Target, the tail terminator: MTPLDVSDGIAAYLMDELRKLNETSDVATSPIRVWSGFLPRVDKNEDKRKLCPAVVVHPYSVSDADSSTVGITVLVTTYDEALTKGHVGLYHLLEVVRERLLSDNPVALKYEIKENTVNTTIPDDQPYPQWVGYLEFEVYIPVIRRNLNKIFTDNKVIE

Starting binder, a 63-residue minibinder: SEAKRRILSKLELLANAVIPDIDDDELDSIMSMFESMVDKYGDEDDNQELQDELFSILVKMAR

Modelled complex:
Amino acid sequence: MTPLDVSDGIAAYLMDELRKLNETSDVATSPIRVWSGFLPRVDKNEDKRKLCPAVVVHPYSVSDADSSTVGITVLVTTYDEALTKGHVGLYHLLEVVRERLLSDNPVALKYEIKENTVNTTIPDDQPYPQWVGYLEFEVYIPVIRRNLNKIFTDNKVIE
Amino acid sequence: SEAKRRILSKLELLANAVIPDIDDDELDSIMSMFESMVDKYGDEDDNQELQDELFSILVKMAR
Repeated sequence: MTPLDVSDGIAAYLMDELRKLNETSDVATSPIRVWSGFLPRVDKNEDKRKLCPAVVVHPYSVSDADSSTVGITVLVTTYDEALTKGHVGLYHLLEVVRERLLSDNPVALKYEIKENTVNTTIPDDQPYPQWVGYLEFEVYIPVIRRNLNKIFTDNKVIE
Repeated sequence: SEAKRRILSKLELLANAVIPDIDDDELDSIMSMFESMVDKYGDEDDNQELQDELFSILVKMAR
């Protein structure tokens, strides 16, 4: 299980969950795009903000200590020009993502978020009319064990 | 350090998301500047304050 396996799996989970919520809504809403890795590059004449609303699941580290974990950032971004309520869509989408990940841990019955690593941030400064917030957490991955068979095989004459 | 890597990775993700028309050379230049600031002013106890300041710089670039 690699860092990209984790980010891809969580992105697929969020894509399905957010699609289900959109399908049960009586109000037509823009589809929420979910990406693994980075928000896609766009051509020079295209506005990247047209990708909003978007969720990006980004692996930033691997830690191999007593346990092995992948550090994950989930970026959430929306676009809303409303002068007094433009931020509301961001707060709502970020809360939905936070609630789904915390309540359905292990995510997709496979990706266990390490307890007491979850942090949610909405920066005070915002790139109006684009809005951003993010979650950070660690996800367990299998520990890579030293290959003792290689040590014993190398010490034996090949038969 | 691990703290340095975490803050820089997050800033790169954010820069890629919010700066219009950013190319690889511009992103590399911005990230080099952020790395220098993290090296000069960074400290594990103050990572959030530095991160907030660097993100504010990023927001100004996005405007």

Every structure and outcome here reflects a computational model's view of the interface, and none was measured in a laboratory.

## Mutant 1: K10F and A62V

K10, in the binder's first helix, lay against target Y134 and E136 and formed a salt bridge with the latter. A62, in helix 3, grazed target P127. Introducing K10F and A62V brought a decline in predicted binding, and the starting design remained the template. F10 reached target T73 and Y134, while V62 stayed peripheral. Losing the salt bridge was the likeliest cost, though neither mutation was tested alone.

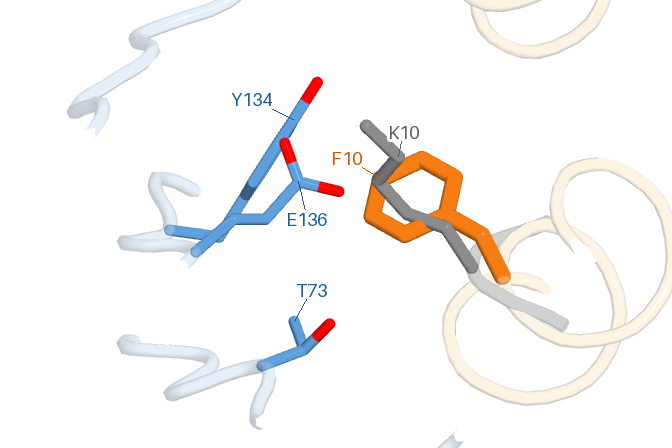
K10F beside target T73, Y134 and E136, with the old side chain in gray, the new one in orange and target residues in blue. Here and below, any dashes link polar atoms that lie close in one sampled model; a bond that most other predictions lack is treated as absent in the text.

## Mutant 2: L13H and A17S

Binder L13 nestled among target F38, H58, T73 and L75, and one turn along helix 1, the backbone of A17 hydrogen-bonded to target Q130. Predicted affinity for the L13H/A17S mutant went down sharply, and no reliable binding mode emerged. Both mutations added polar groups, which may have been costly to bury against a largely nonpolar patch.

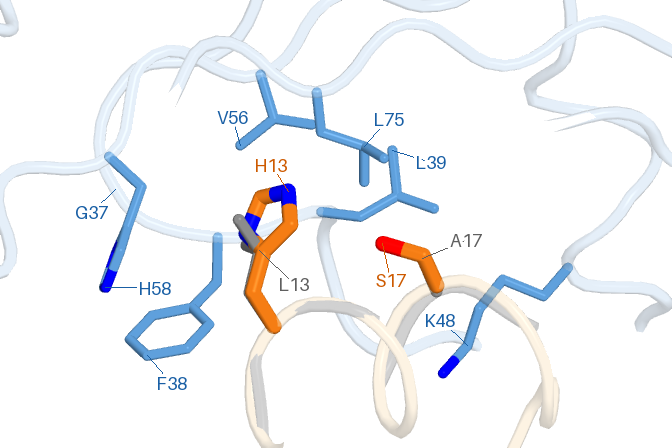
L13H and A17S overlaid on the template's pose, near target F38, L39, H58 and L75.

## Mutant 3: K10N and L13I

K10N replaced the lysine paired with target E136, and L13I altered the leucine seated between target F38 and L75. With both on the binder, modelled affinity decreased greatly relative to the template, and the complex could not be placed with confidence. Asparagine is short and uncharged, while isoleucine branches closer to the backbone than leucine. Either lost charge or altered shape could have been responsible.

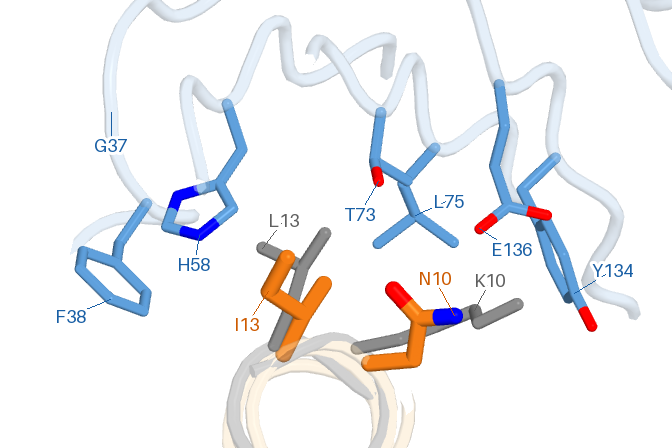
L13I and K10N overlaid on the template's pose, with target F38, H58, L75, Y134 and E136.

## Mutant 4: S56T and V59K

In binder helix 3, S56 hydrogen-bonded to target D125, and V59 rested on the target loop from D125 to P127. For this binder, S56T with V59K severely hindered predicted binding and left the pose uncertain. Threonine kept a hydroxyl, so suspicion fell more on the lysine, which put a long, charged chain where a compact, nonpolar one had fitted.

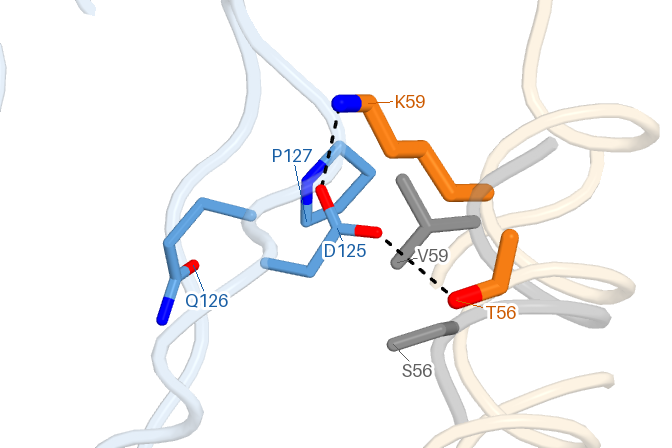
V59K and S56T beside target D125, Q126 and P127.

## Mutant 5: D21G and G42M

Both positions lay in binder loops. D21 brushed target K44 and E46, and G42 made no consistent contact. When the binder carried D21G and G42M, its computed affinity rose, and this mutant became the template. G21 lightly touched target V42 and K44, and M42 remained out of steady contact. The contacts did not explain the gain, although glycine may have eased the turn after helix 1 or removed repulsion from target E46.

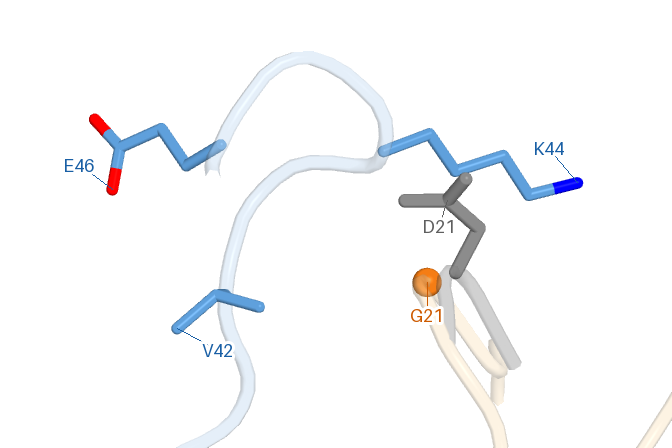
D21G near target V42, K44 and E46.

## Mutant 6: L14F and A62S

L14, in binder helix 1, only skimmed target L75, V132 and Y134, and A62 made glancing contact with target P127. The L14F/A62S mutant's predicted affinity increased, and both mutations were carried forward. F14 settled against target P127 and V132, while S62 stayed marginal. Binder E2 and R5 also engaged target Y60, though F55 lost target V132. The larger ring probably filled nonpolar space that leucine had left open.

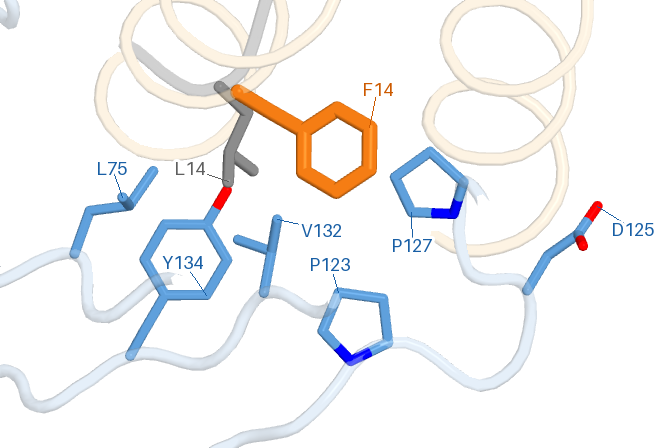
L14F among target L75, P123, P127, V132 and Y134.

## Mutant 7: R5W, V18S and E26D

Binder R5 leaned on target Y60. V18, late in helix 1, touched target P127 and Q130 and made a backbone hydrogen bond to target K48, while E26 in helix 2 scarcely reached target K44. Introducing R5W, V18S and E26D produced a steep decline in predicted binding, with no dependable pose. Serine may have forfeited the nonpolar contact with proline, or tryptophan may have been too bulky beside the tyrosine.

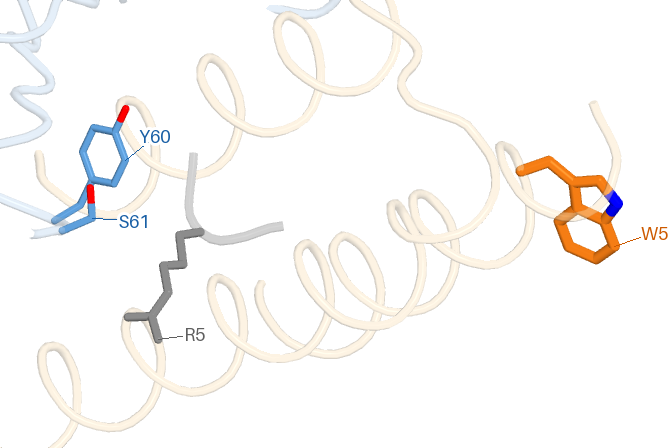
R5W overlaid on the template's pose, next to target Y60 and S61.

## Mutant 8: A3Q and V18L

A3, near the binder's N-terminus, had no lasting partner, whereas V18 lay against target P127 and Q130. Predicted affinity for the A3Q/V18L mutant went down, so the template was kept. Q3 found no partner either. L18 retained target P127 and the backbone bond to K48 but lost Q130. Binder L13 and F14 gained contacts as E2 and R5 left target Y60, suggesting that the longer leucine shifted the whole helix.

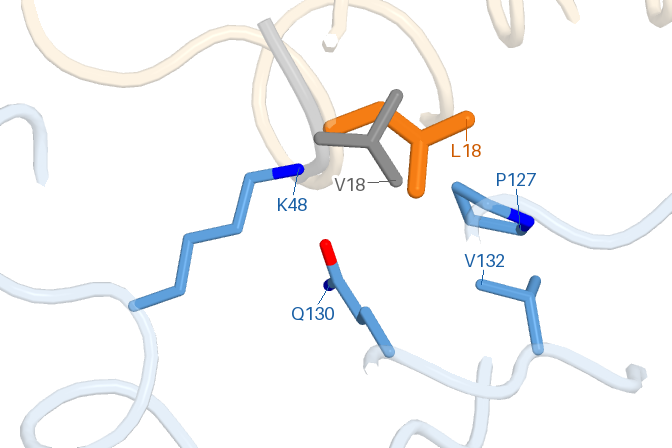
V18L with target K48, P127, Q130 and V132.

## Mutant 9: F14M and D23G

Binder F14 bridged target P127 and V132, and loop residue D23 was at the fringe of target R41. With F14M and D23G on the binder, modelled affinity decreased relative to the template. M14 held target P127 but not V132, G23 remained peripheral, and binder R5 came off target Y60. Flexible methionine apparently covered this surface less well than a flat ring, though the glycine may also have loosened the loop.

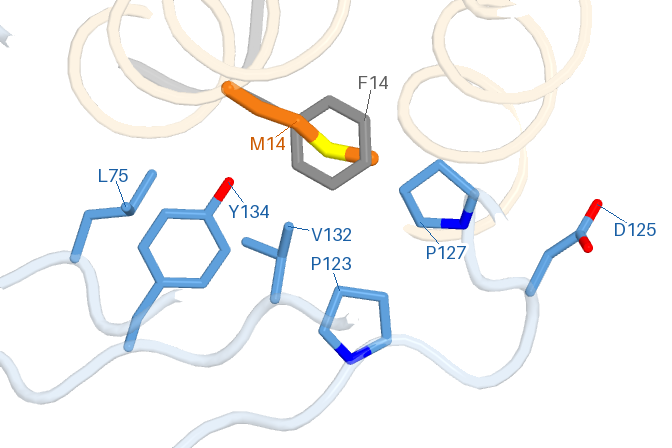
F14M among target L75, P123, P127, V132 and Y134.

## Mutant 10: E2Q, D23T and D52E

Binder E2 hydrogen-bonded to target Y60 and S61 but sat close to the like charge of target E138. D23 brushed target R41, and D52 in helix 3 faced another acid, target D124. For this binder, E2Q, D23T and D52E together helped predicted binding, giving a new template.

Q2 kept the bond to S61 without the repulsion, and T23 stayed marginal. E52, though still near a like charge, reached far enough to lie against P123 and D124 and hydrogen-bond to the D124 backbone. Binder F14 also gained target Y134. Charge relief and extra reach were both plausible contributors.

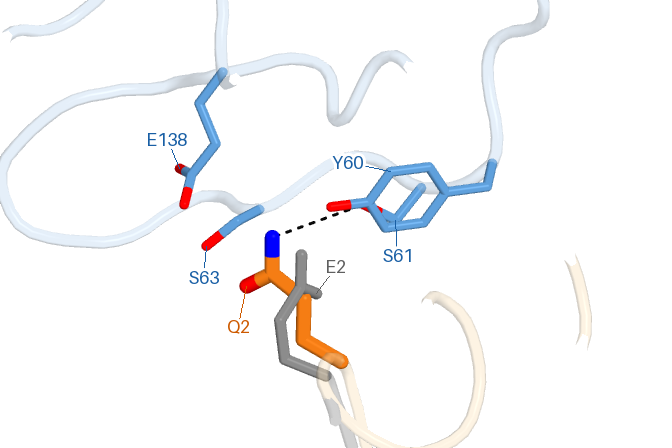
E2Q near target Y60, S61, S63 and E138.

## Mutant 11: S9H, K10A and E12I

Along binder helix 1, S9 touched target Y60 and hydrogen-bonded to T73, K10 engaged target Y134 and E136, and E12 rested on target F38. When the binder carried S9H, K10A and E12I, its computed affinity fell dramatically and no credible pose was found. Alanine could not supply the salt bridge, and histidine may have crowded a site suited to serine.

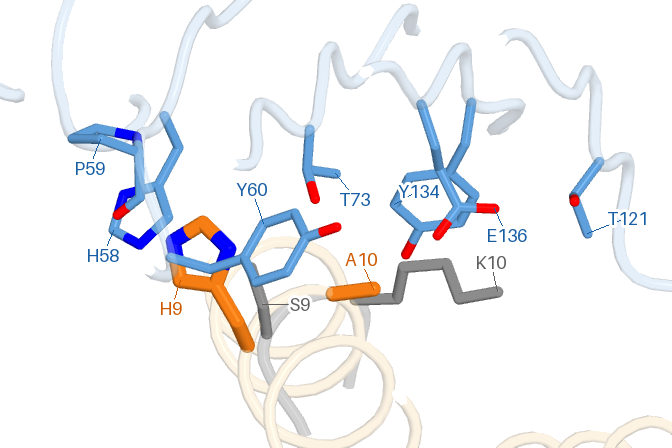
S9H and K10A overlaid on the template's pose, with target H58, Y60, T73, Y134 and E136.

## Mutant 12: A17L, D24Q and E52K

Binder A17 bonded to target Q130 through its backbone, D24 in helix 2 formed a salt bridge with target R41, and E52 lay along target P123 and D124. The A17L/D24Q/E52K mutant's predicted affinity decreased greatly. L17 reached target L39, L75 and T77, and K52 paired with D124, but the Q130 bond and R41 salt bridge disappeared. Binder S9 also lost target Y60 and T73. Leucine may have wedged helix 1 out of position, outweighing the attractive new contacts.

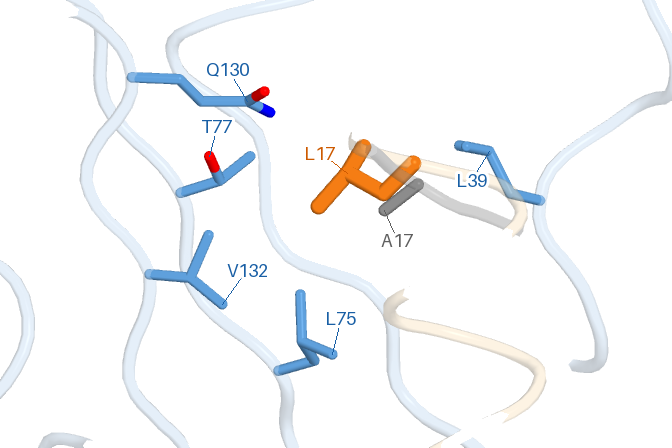
A17L among target L39, L75, T77, Q130 and V132.

## Mutant 13: R6I and K10L

Binder R6 and K10, a helical turn apart, both formed salt bridges with target E136 while lying against target Y60 and Y134, respectively. Introducing R6I and K10L led to a large decline in predicted binding, and the binder's placement became unreliable. Nonpolar replacements might have covered the tyrosines, but probably left the glutamate without a compensating charge.

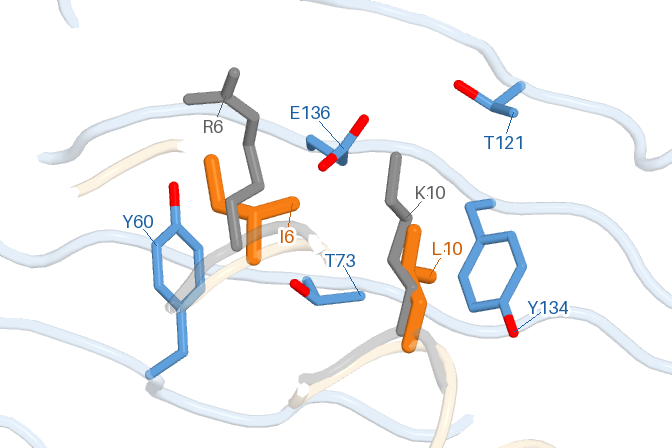
K10L and R6I overlaid on the template's pose, beside target Y60, Y134 and E136.

## Mutant 14: F14L, L27E and S62A

Binder F14 spanned target P127, V132 and Y134. L27 in helix 2 grazed target R41, and the backbone of S62 hydrogen-bonded to target N45. Predicted affinity for the F14L/L27E/S62A mutant went down steeply. L14 kept only Y134, E27 formed no salt bridge, and A62 lost the N45 bond. Binder R63 gained a salt bridge with target D125, but hydrogen bonds along helix 1 were lost. This again pointed to the ring at position 14, although it was never changed alone.

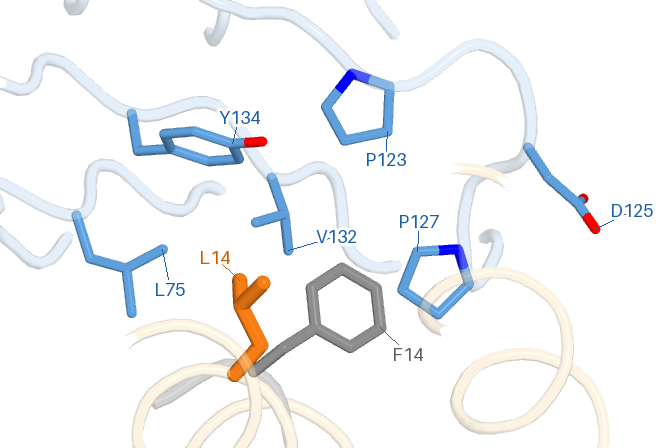
F14L among target L75, P123, P127, V132 and Y134.

## Mutant 15: S9Y and D24E

Binder S9 sat against target Y60 with a hydrogen bond to T73, and D24 paired with target R41. With S9Y and D24E on the binder, modelled affinity dropped far below the template's. E24 preserved the salt bridge, whereas Y9 kept Y60 but lost T73. Binder Q2 and K10 also lost their hydrogen bonds to target S61 and Y134. Like histidine earlier, tyrosine was probably too large to let the helix lie close.

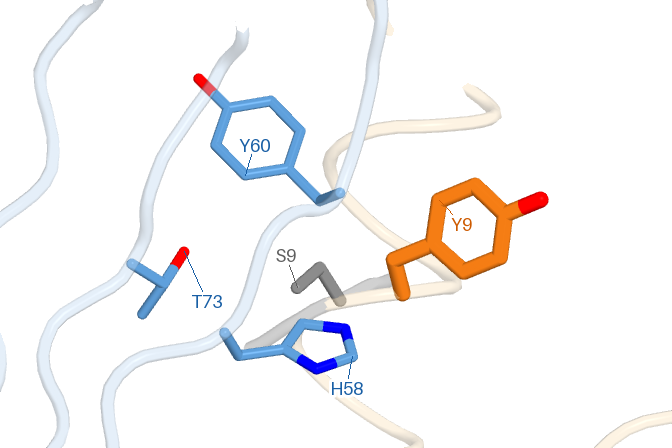
S9Y beside target H58, Y60 and T73.

## Mutant 16: K10I, V18D and F55M

Binder K10 engaged target Y134 and E136, V18 rested on target P127, and F55 in helix 3 contacted target P123 and Y134. For this binder, K10I, V18D and F55M strongly hindered predicted binding, and no trustworthy pose remained. The mutations removed a salt bridge, put a charge against proline and gave up an aromatic ring, and any of these could have contributed.

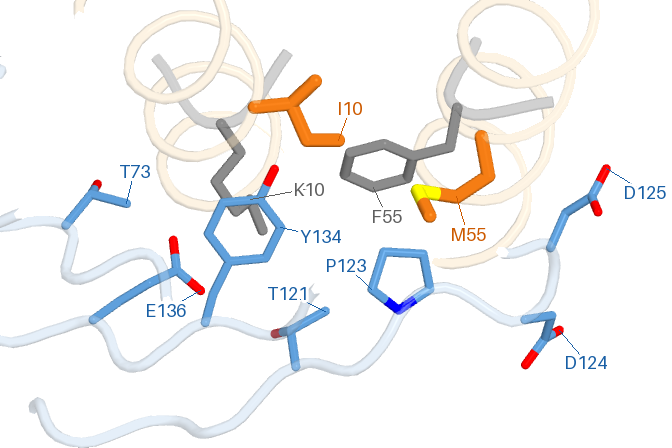
K10I and F55M overlaid on the template's pose, with target T121, P123, Y134 and E136.

## The resulting binder

Mutant 10 was the best design overall, with a confidently modelled interface and far better predicted binding than the start. It carried E2Q, L14F, D21G, D23T, G42M, D52E and A62S.

Final binder: SQAKRRILSKLELFANAVIPGITDDELDSIMSMFESMVDKYMDEDDNQELQEELFSILVKMSR

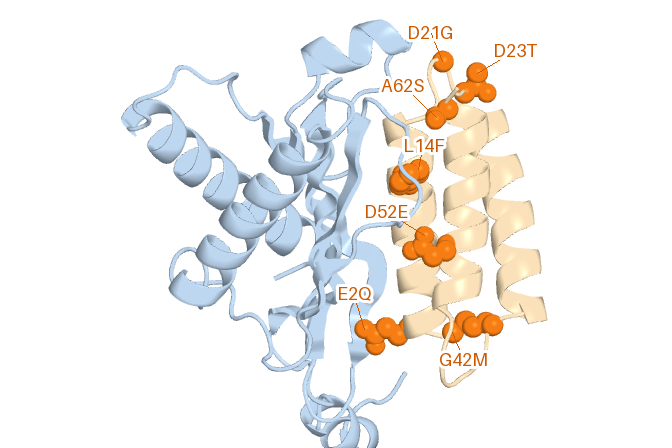
The final complex, with the target in pale blue, the binder in pale orange and side chains that differ from the start as orange spheres.

## What this target wants

Because mutations always came in groups, preferences at single positions remained inferences. The predictions favored a binder whose first helix lay close against the target's strands, with positive side chains at positions 6 and 10 to meet target E136. Every mutant that replaced K10 fared worse. They also favored leucine at 13 between target F38 and L75, an aromatic ring at 14 over target P127, V132 and Y134, and valine at 18. Positions 9 and 17 did best as serine and alanine, and a neutral hydrogen-bonding residue suited position 2 near target E138.

Beyond that helix, the favored design had glycine at 21 and an acid at 24 facing target R41. Helix 3 met the target's P123 to P127 loop with a long-reaching E52, nonpolar F55 and V59, and the hydroxyl of S56. The predictions argued against bulk at 9 or 17, polar groups at 13, 18 or 59, and new contacts gained at the expense of helix 1's close fit.